The target is arsenate reductase from Comamonadaceae.

Target sequence: MTASTSPILVYGIANCDTVKKARAWLAANGAAHEFIDYKKQAPSHALLAAWAQRLGWQALLNTRGTTWRRLDPANRASVSNAASALSLMLAQPSLIRRPAVRWPSGELTLGFAPEAWQTRLQPGSASRA

Starting binder sequence: SDFEKRIRKELRKARKEGKEDFDEEDFDDILHENFKDEISDEDLDVAVYVMLEVIREQKLRKQ

Modelled complex:
Amino acid sequence: MTASTSPILVYGIANCDTVKKARAWLAANGAAHEFIDYKKQAPSHALLAAWAQRLGWQALLNTRGTTWRRLDPANRASVSNAASALSLMLAQPSLIRRPAVRWPSGELTLGFAPEAWQTRLQPGSASRA
Amino acid sequence: SDFEKRIRKELRKARKEGKEDFDEEDFDDILHENFKDEISDEDLDVAVYVMLEVIREQKLRKQ
Repeated sequence: MTASTSPILVYGIANCDTVKKARAWLAANGAAHEFIDYKKQAPSHALLAAWAQRLGWQALLNTRGTTWRRLDPANRASVSNAASALSLMLAQPSLIRRPAVRWPSGELTLGFAPEAWQTRLQPGSASRA
Repeated sequence: SDFEKRIRKELRKARKEGKEDFDEEDFDDILHENFKDEISDEDLDVAVYVMLEVIREQKLRKQ
């Protein structure tokens, strides 16, 4: 027990096919994780701000989907920077890309990428001293 | 349209794999994961139309 026991954190929407595939992949590879449902435990403003700083708000905000397209045009037009994007994503968590994964290293990734994820699960691949 | 045919193809594929019902998040997911090319606003309007049709049809079937 300690900070070294931090699990992989998977954020998303439980019914999403890609999130289900990602969680099943982690389980099949013996990688314990905790799941945080955007719709039940929306990320805090501070957390999304940290994500936007690391990845850019445009990577976090899904503008290629029906949820985005169904917004009032004024709401879409209001998004021009990290602050306005964060406000919208907090109000409508379905706009946040999923899954978002916080690895024990502290690294954050978006989407399910099993080949890249395989590398992340290899112990000591980048930190052998 | 061609874009509508592409979406319905992805829905059929998911149904063959056992998915019966789709919600709004599923459509966002399908578009993001399966359409890597640029998606125009007109195409997104088509996607919304298809989504609303599918969701309405699902609700009627459950009534």

All structures and binding outcomes described here are computed predictions, not measurements.

What does the swap A47L, in the binder's third helix, do?

Result: The mutant ranks worse than the starting design, which remains the incumbent, the best design so far. A47 only grazes target T66, and with leucine the binder cannot be placed reliably. The larger side chain may not fit there.

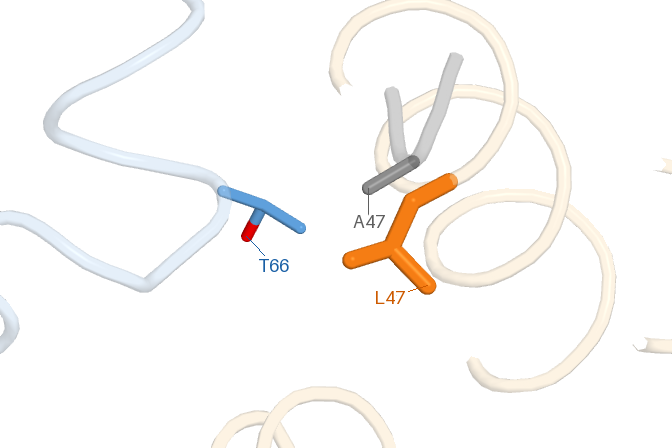
A47L beside target T66, with the old side chain in gray, the new one in orange and the target in blue. Each close-up shows one of several predicted models, with close polar atoms joined by dashes; some don't hold up in repeat predictions, and the text doesn't count them.

How does L44F, in the same helix, fare?

Result: Computed binding goes down. L44 rests against target R64, G65 and R69, while the mutant has no dependable docked structure. A rigid aromatic ring may suit this patch less well than leucine.

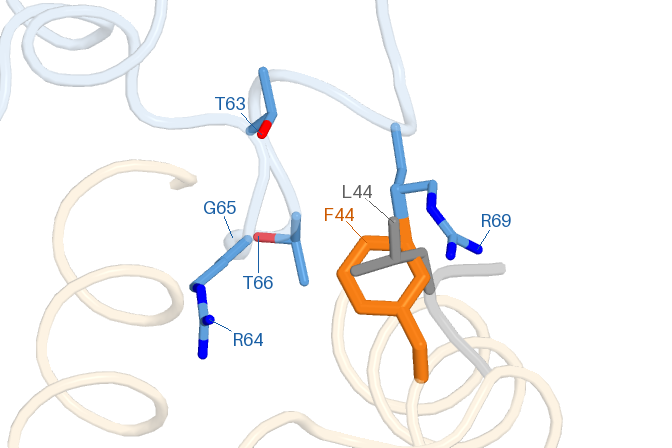
L44F with target T63, R64, G65, T66 and R69.

What about E24T, in the binder's second helix?

Result: It ranks better and becomes the incumbent. E24 forms a salt bridge with target R70, whereas threonine only brushes T66, T67 and R70. Next door, binder E25 gains a salt bridge with target R98, which may outweigh the one given up.

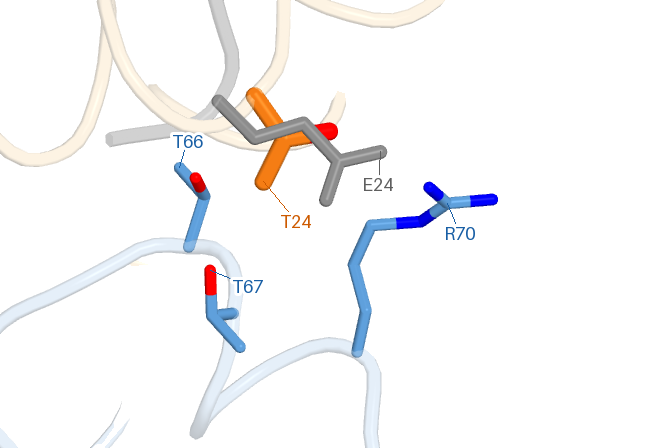
E24T with target T66, T67 and R70.

What happens with E17Q, in the binder's first helix?

Result: The swap is predicted to destabilize the complex. Binder E17 has no consistent contact with the target, yet replacing its acid with a neutral amide leaves the docking uncertain. The contacts do not explain this outcome.

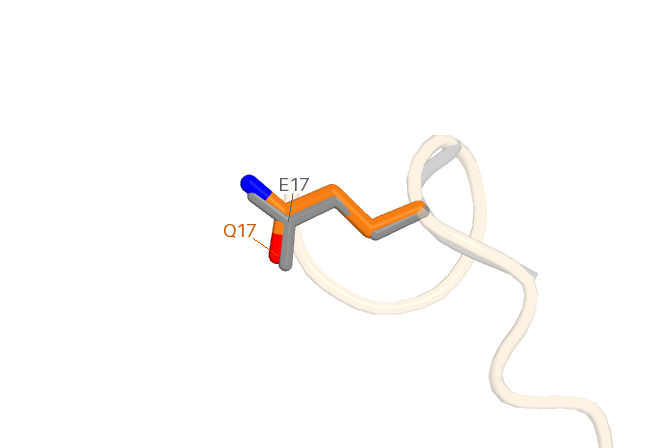
E17Q laid onto the incumbent's pose, with no target residue near enough to draw.

How does E25D, which shortens an acid in the second helix, compare?

Result: Computed binding goes up sharply, and the incumbent now carries E24T/E25D. Like glutamate, aspartate forms salt bridges with target K39 and R98 and a hydrogen bond to S94. It also adds a backbone hydrogen bond to R98, while binder L44 loses its packing against target R64. Being one carbon shorter probably lets the acid keep its partners while the main chain sits closer.

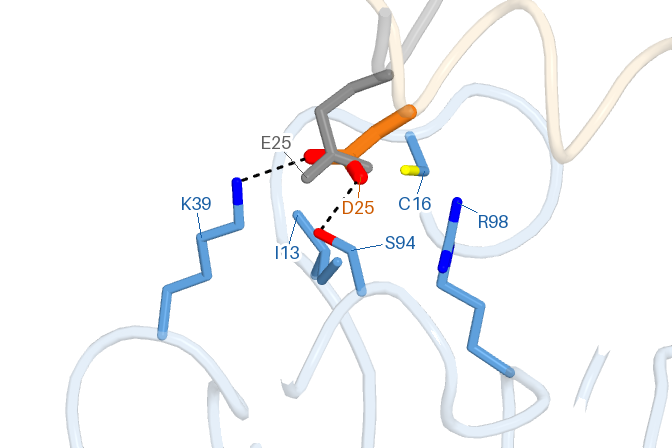
E25D with target I13, C16, K39, S94 and R98.

What does D25E/L44F, spanning the second and third helices, do?

Result: The mutant ranks far worse. In the incumbent, D25 engages target K39, S94 and R98, and L44 lies against target G65 and R69; the mutant's placement is unreliable. Both swaps probably contribute, since one undoes a large gain and the other ranks worse alone.

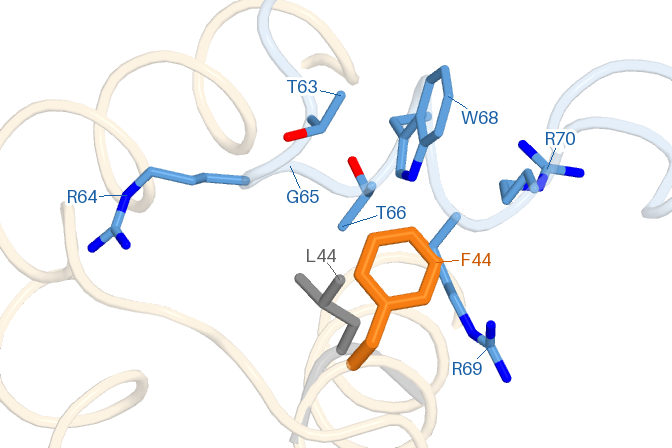
L44F from D25E/L44F, laid onto the incumbent's pose near target R64, G65, T66 and R69.

And D28T/D45E, in the same two helices?

Result: Computed binding drops steeply. D28 hydrogen bonds to both the backbone and side chains of target T66 and T67, and D45 forms a salt bridge with target R69. No trustworthy arrangement emerges for the mutant. Threonine may be unable to reproduce the aspartate's network, but this pair cannot separate the two effects.

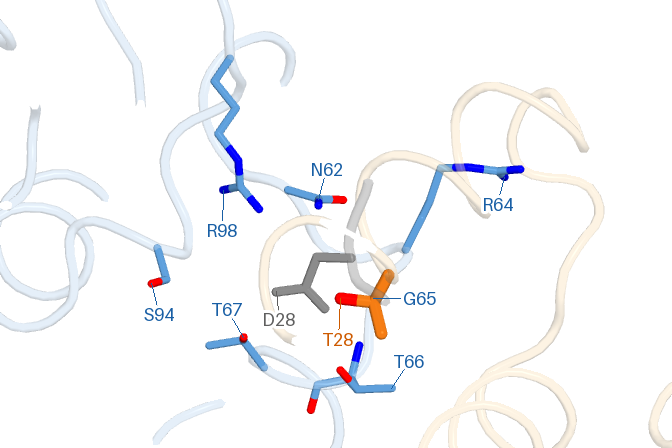
D28T from D28T/D45E, laid onto the incumbent's pose near target G65, T66 and T67.

What comes of F35W/L44S, in a binder loop and the third helix?

Result: The pair is predicted to destabilize the complex greatly. F35 makes a backbone hydrogen bond to target R64, and L44 covers target G65 and R69; the new contacts are uncertain. Small, polar serine may forfeit that packing, or bulky tryptophan may disturb the loop, or both.

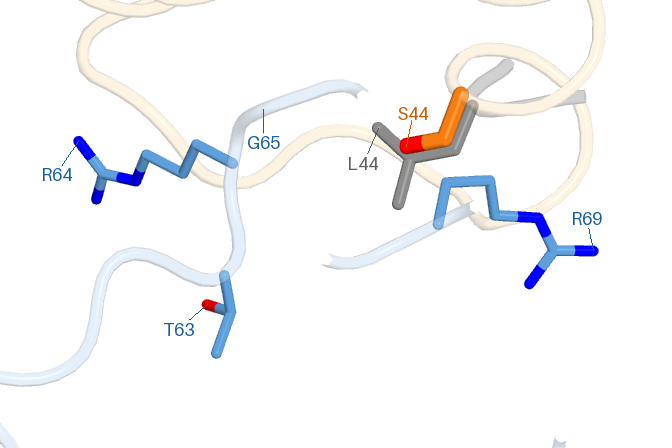
L44S from F35W/L44S, with target T63, R64, G65 and R69.

How does the single swap D28H fare?

Result: It ranks far worse. D28 nestles against target G65 and T67 and hydrogen bonds to T66 and T67, while histidine gives no convincing complex. A compact carboxylate suits the backbone NH groups and hydroxyls at the start of a helix, and a larger, mostly neutral ring probably cannot replace it.

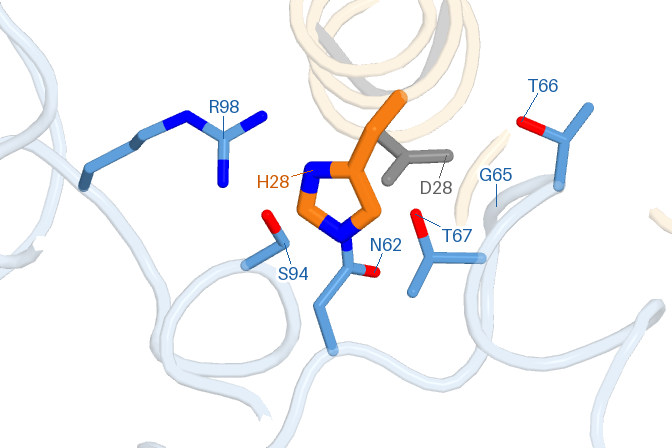
D28H laid onto the incumbent's pose near target N62, G65, T66 and T67.

What does D25N, trading an acid for its amide, do?

Result: Computed binding goes down a long way. Asparagine hydrogen bonds to target S94 and R98 and keeps the backbone bond to R98, but the salt bridges with K39 and R98 disappear. Binder I39 also loses its packing against target R64. Since the side chain hardly changes size, charge appears to matter greatly here.

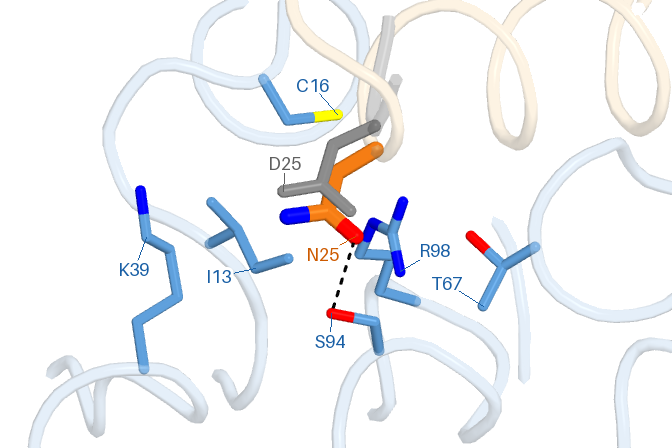
D25N with target I13, K39, S94 and R98.

What happens with D45E alone?

Result: The mutant ranks worse. Glutamate keeps the salt bridge with target R69 and adds packing, but binder D41 loses both its salt bridge and its packing with that arginine. The longer acid seems to claim R69 at its neighbor's expense. The larger drop for D28T/D45E suggests that D28T carries a cost too.

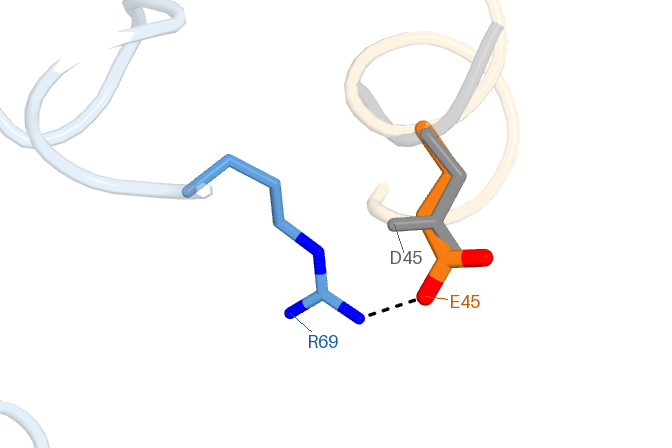
D45E with target R69.

How about L31Q, in the second helix?

Result: A large destabilization is predicted. L31 sits against target G65, and with glutamine the binder finds no clear position. Glycine leaves its backbone open to close packing, which a nonpolar leucine probably supplies better than a polar amide.

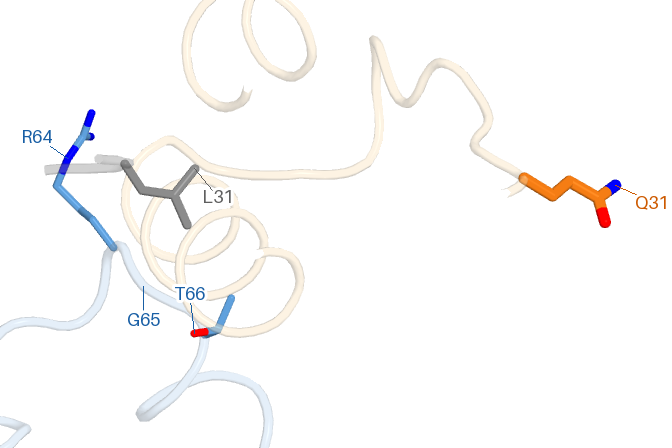
L31Q laid onto the incumbent's pose near target R64, G65 and T66.

What does D26H/D29V, also in the second helix, do?

Result: It ranks far worse. D26 only skims target N15, C16 and D17, while D29 leans on target C16 and forms a salt bridge with R98. The mutant's contacts cannot be read with confidence. Losing D29 is a plausible cause, but neither swap is tested alone.

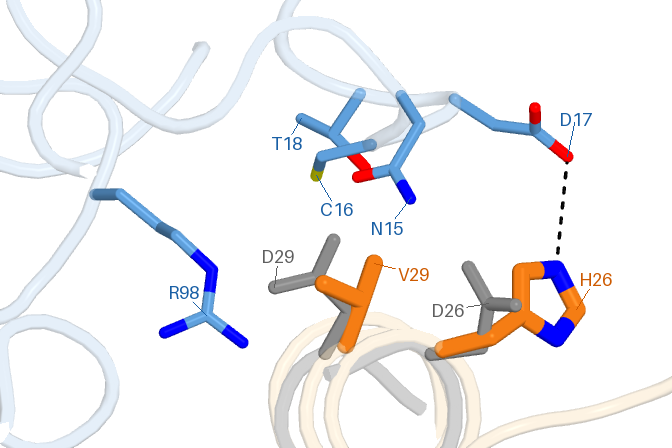
D26H/D29V with target N15, C16, D17, T18 and R98.

How does D25M, in the same helix, compare?

Result: Computed binding falls sharply. D25 pairs with the positive charges of target K39 and R98 and hydrogen bonds to S94, whereas the methionine mutant cannot be docked reliably. A longer, uncharged side chain has no way to form those salt bridges, which again suggests that this site favors a short acid.

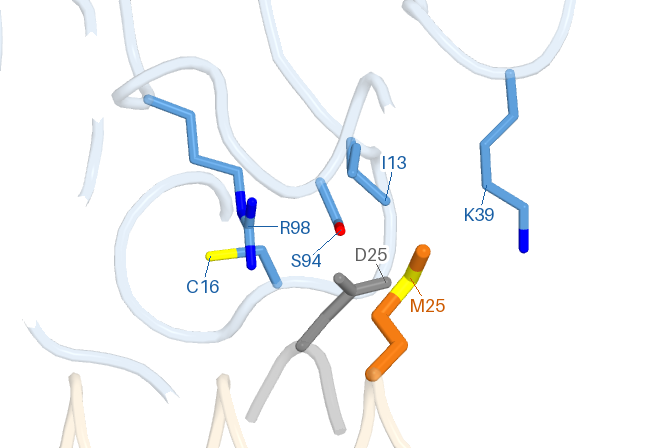
D25M with target I13, C16, K39, S94 and R98.

What comes of H32E/E53K, in the second and third helices?

Result: Computed binding goes up, and both swaps join the incumbent. H32 packs against and hydrogen bonds to target R97, whereas E32 forms a salt bridge with it. Binder position 53 has no lasting target contact before or after. The new charge pair is a plausible explanation, though an indirect effect of K53 cannot be excluded.

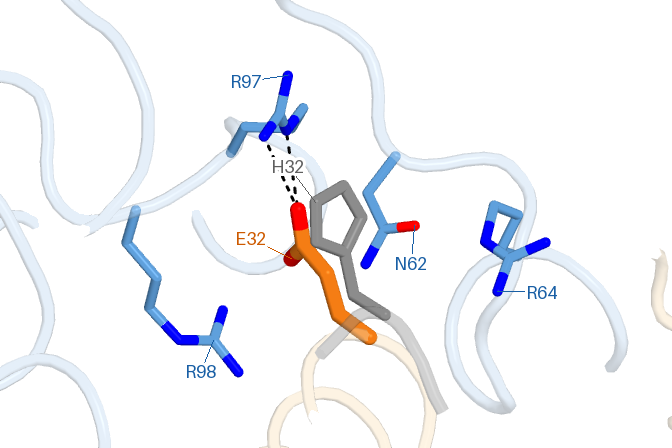
H32E from H32E/E53K, with target N62, R64, R97 and R98.

What happens with V48I, in the third helix?

Result: The mutant ranks about the same, and the incumbent keeps V48. Valine and isoleucine both lie against target T66, R69 and R70, although in the mutant binder I39 loses its packing against target R64. The extra carbon seems to be tolerated without bringing a net benefit.

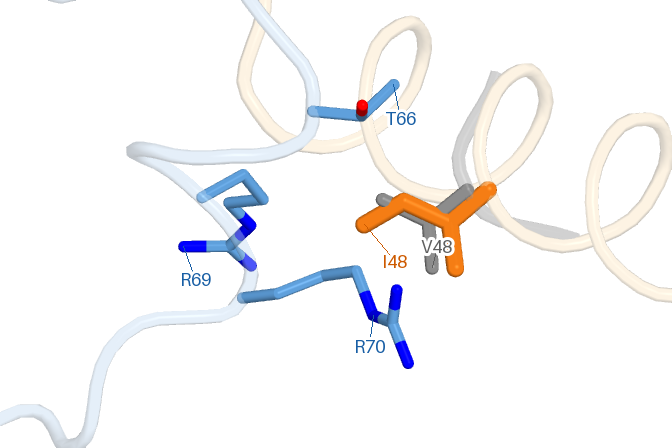
V48I with target T66, R69 and R70.

The best design overall carries E24T/E25D/H32E/E53K. It ranks far better than the starting design, and its interface is predicted with confidence.

Final binder sequence: SDFEKRIRKELRKARKEGKEDFDTDDFDDILEENFKDEISDEDLDVAVYVMLKVIREQKLRKQ

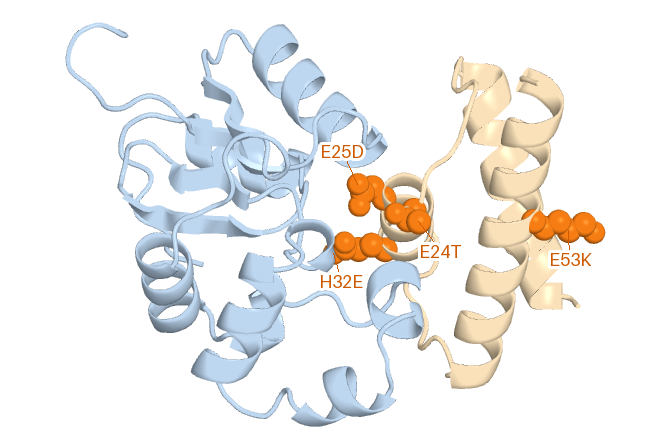
The whole final complex, with the target in pale blue, the binder in pale orange and the side chains of E24T/E25D/H32E/E53K as orange spheres.

Against this target, the predictions favor acids of well-matched length along the binder's second helix. Aspartate at position 25, beside target K39, S94 and R98, ranks far above glutamate, asparagine and methionine. Aspartate at 28 supplies the hydrogen bonds to target T66 and T67. Binder D29, near target C16 and T18, and binder E32, opposite target R97, also look useful, though the evidence comes only from paired swaps. In the third helix, the short acids D41 and D45 share target R69. An acid is not preferred everywhere, since threonine outranks glutamate at binder position 24.

The predictions also favor medium-sized aliphatic side chains over the target stretch from G65 to R70: leucine at binder positions 31 and 44, and valine or isoleucine at 48. They argue against extra bulk at 44 or 47, a polar amide at 31, a longer acid at 25 or 45, and removing the negative charge at binder positions 17, 25 or 28.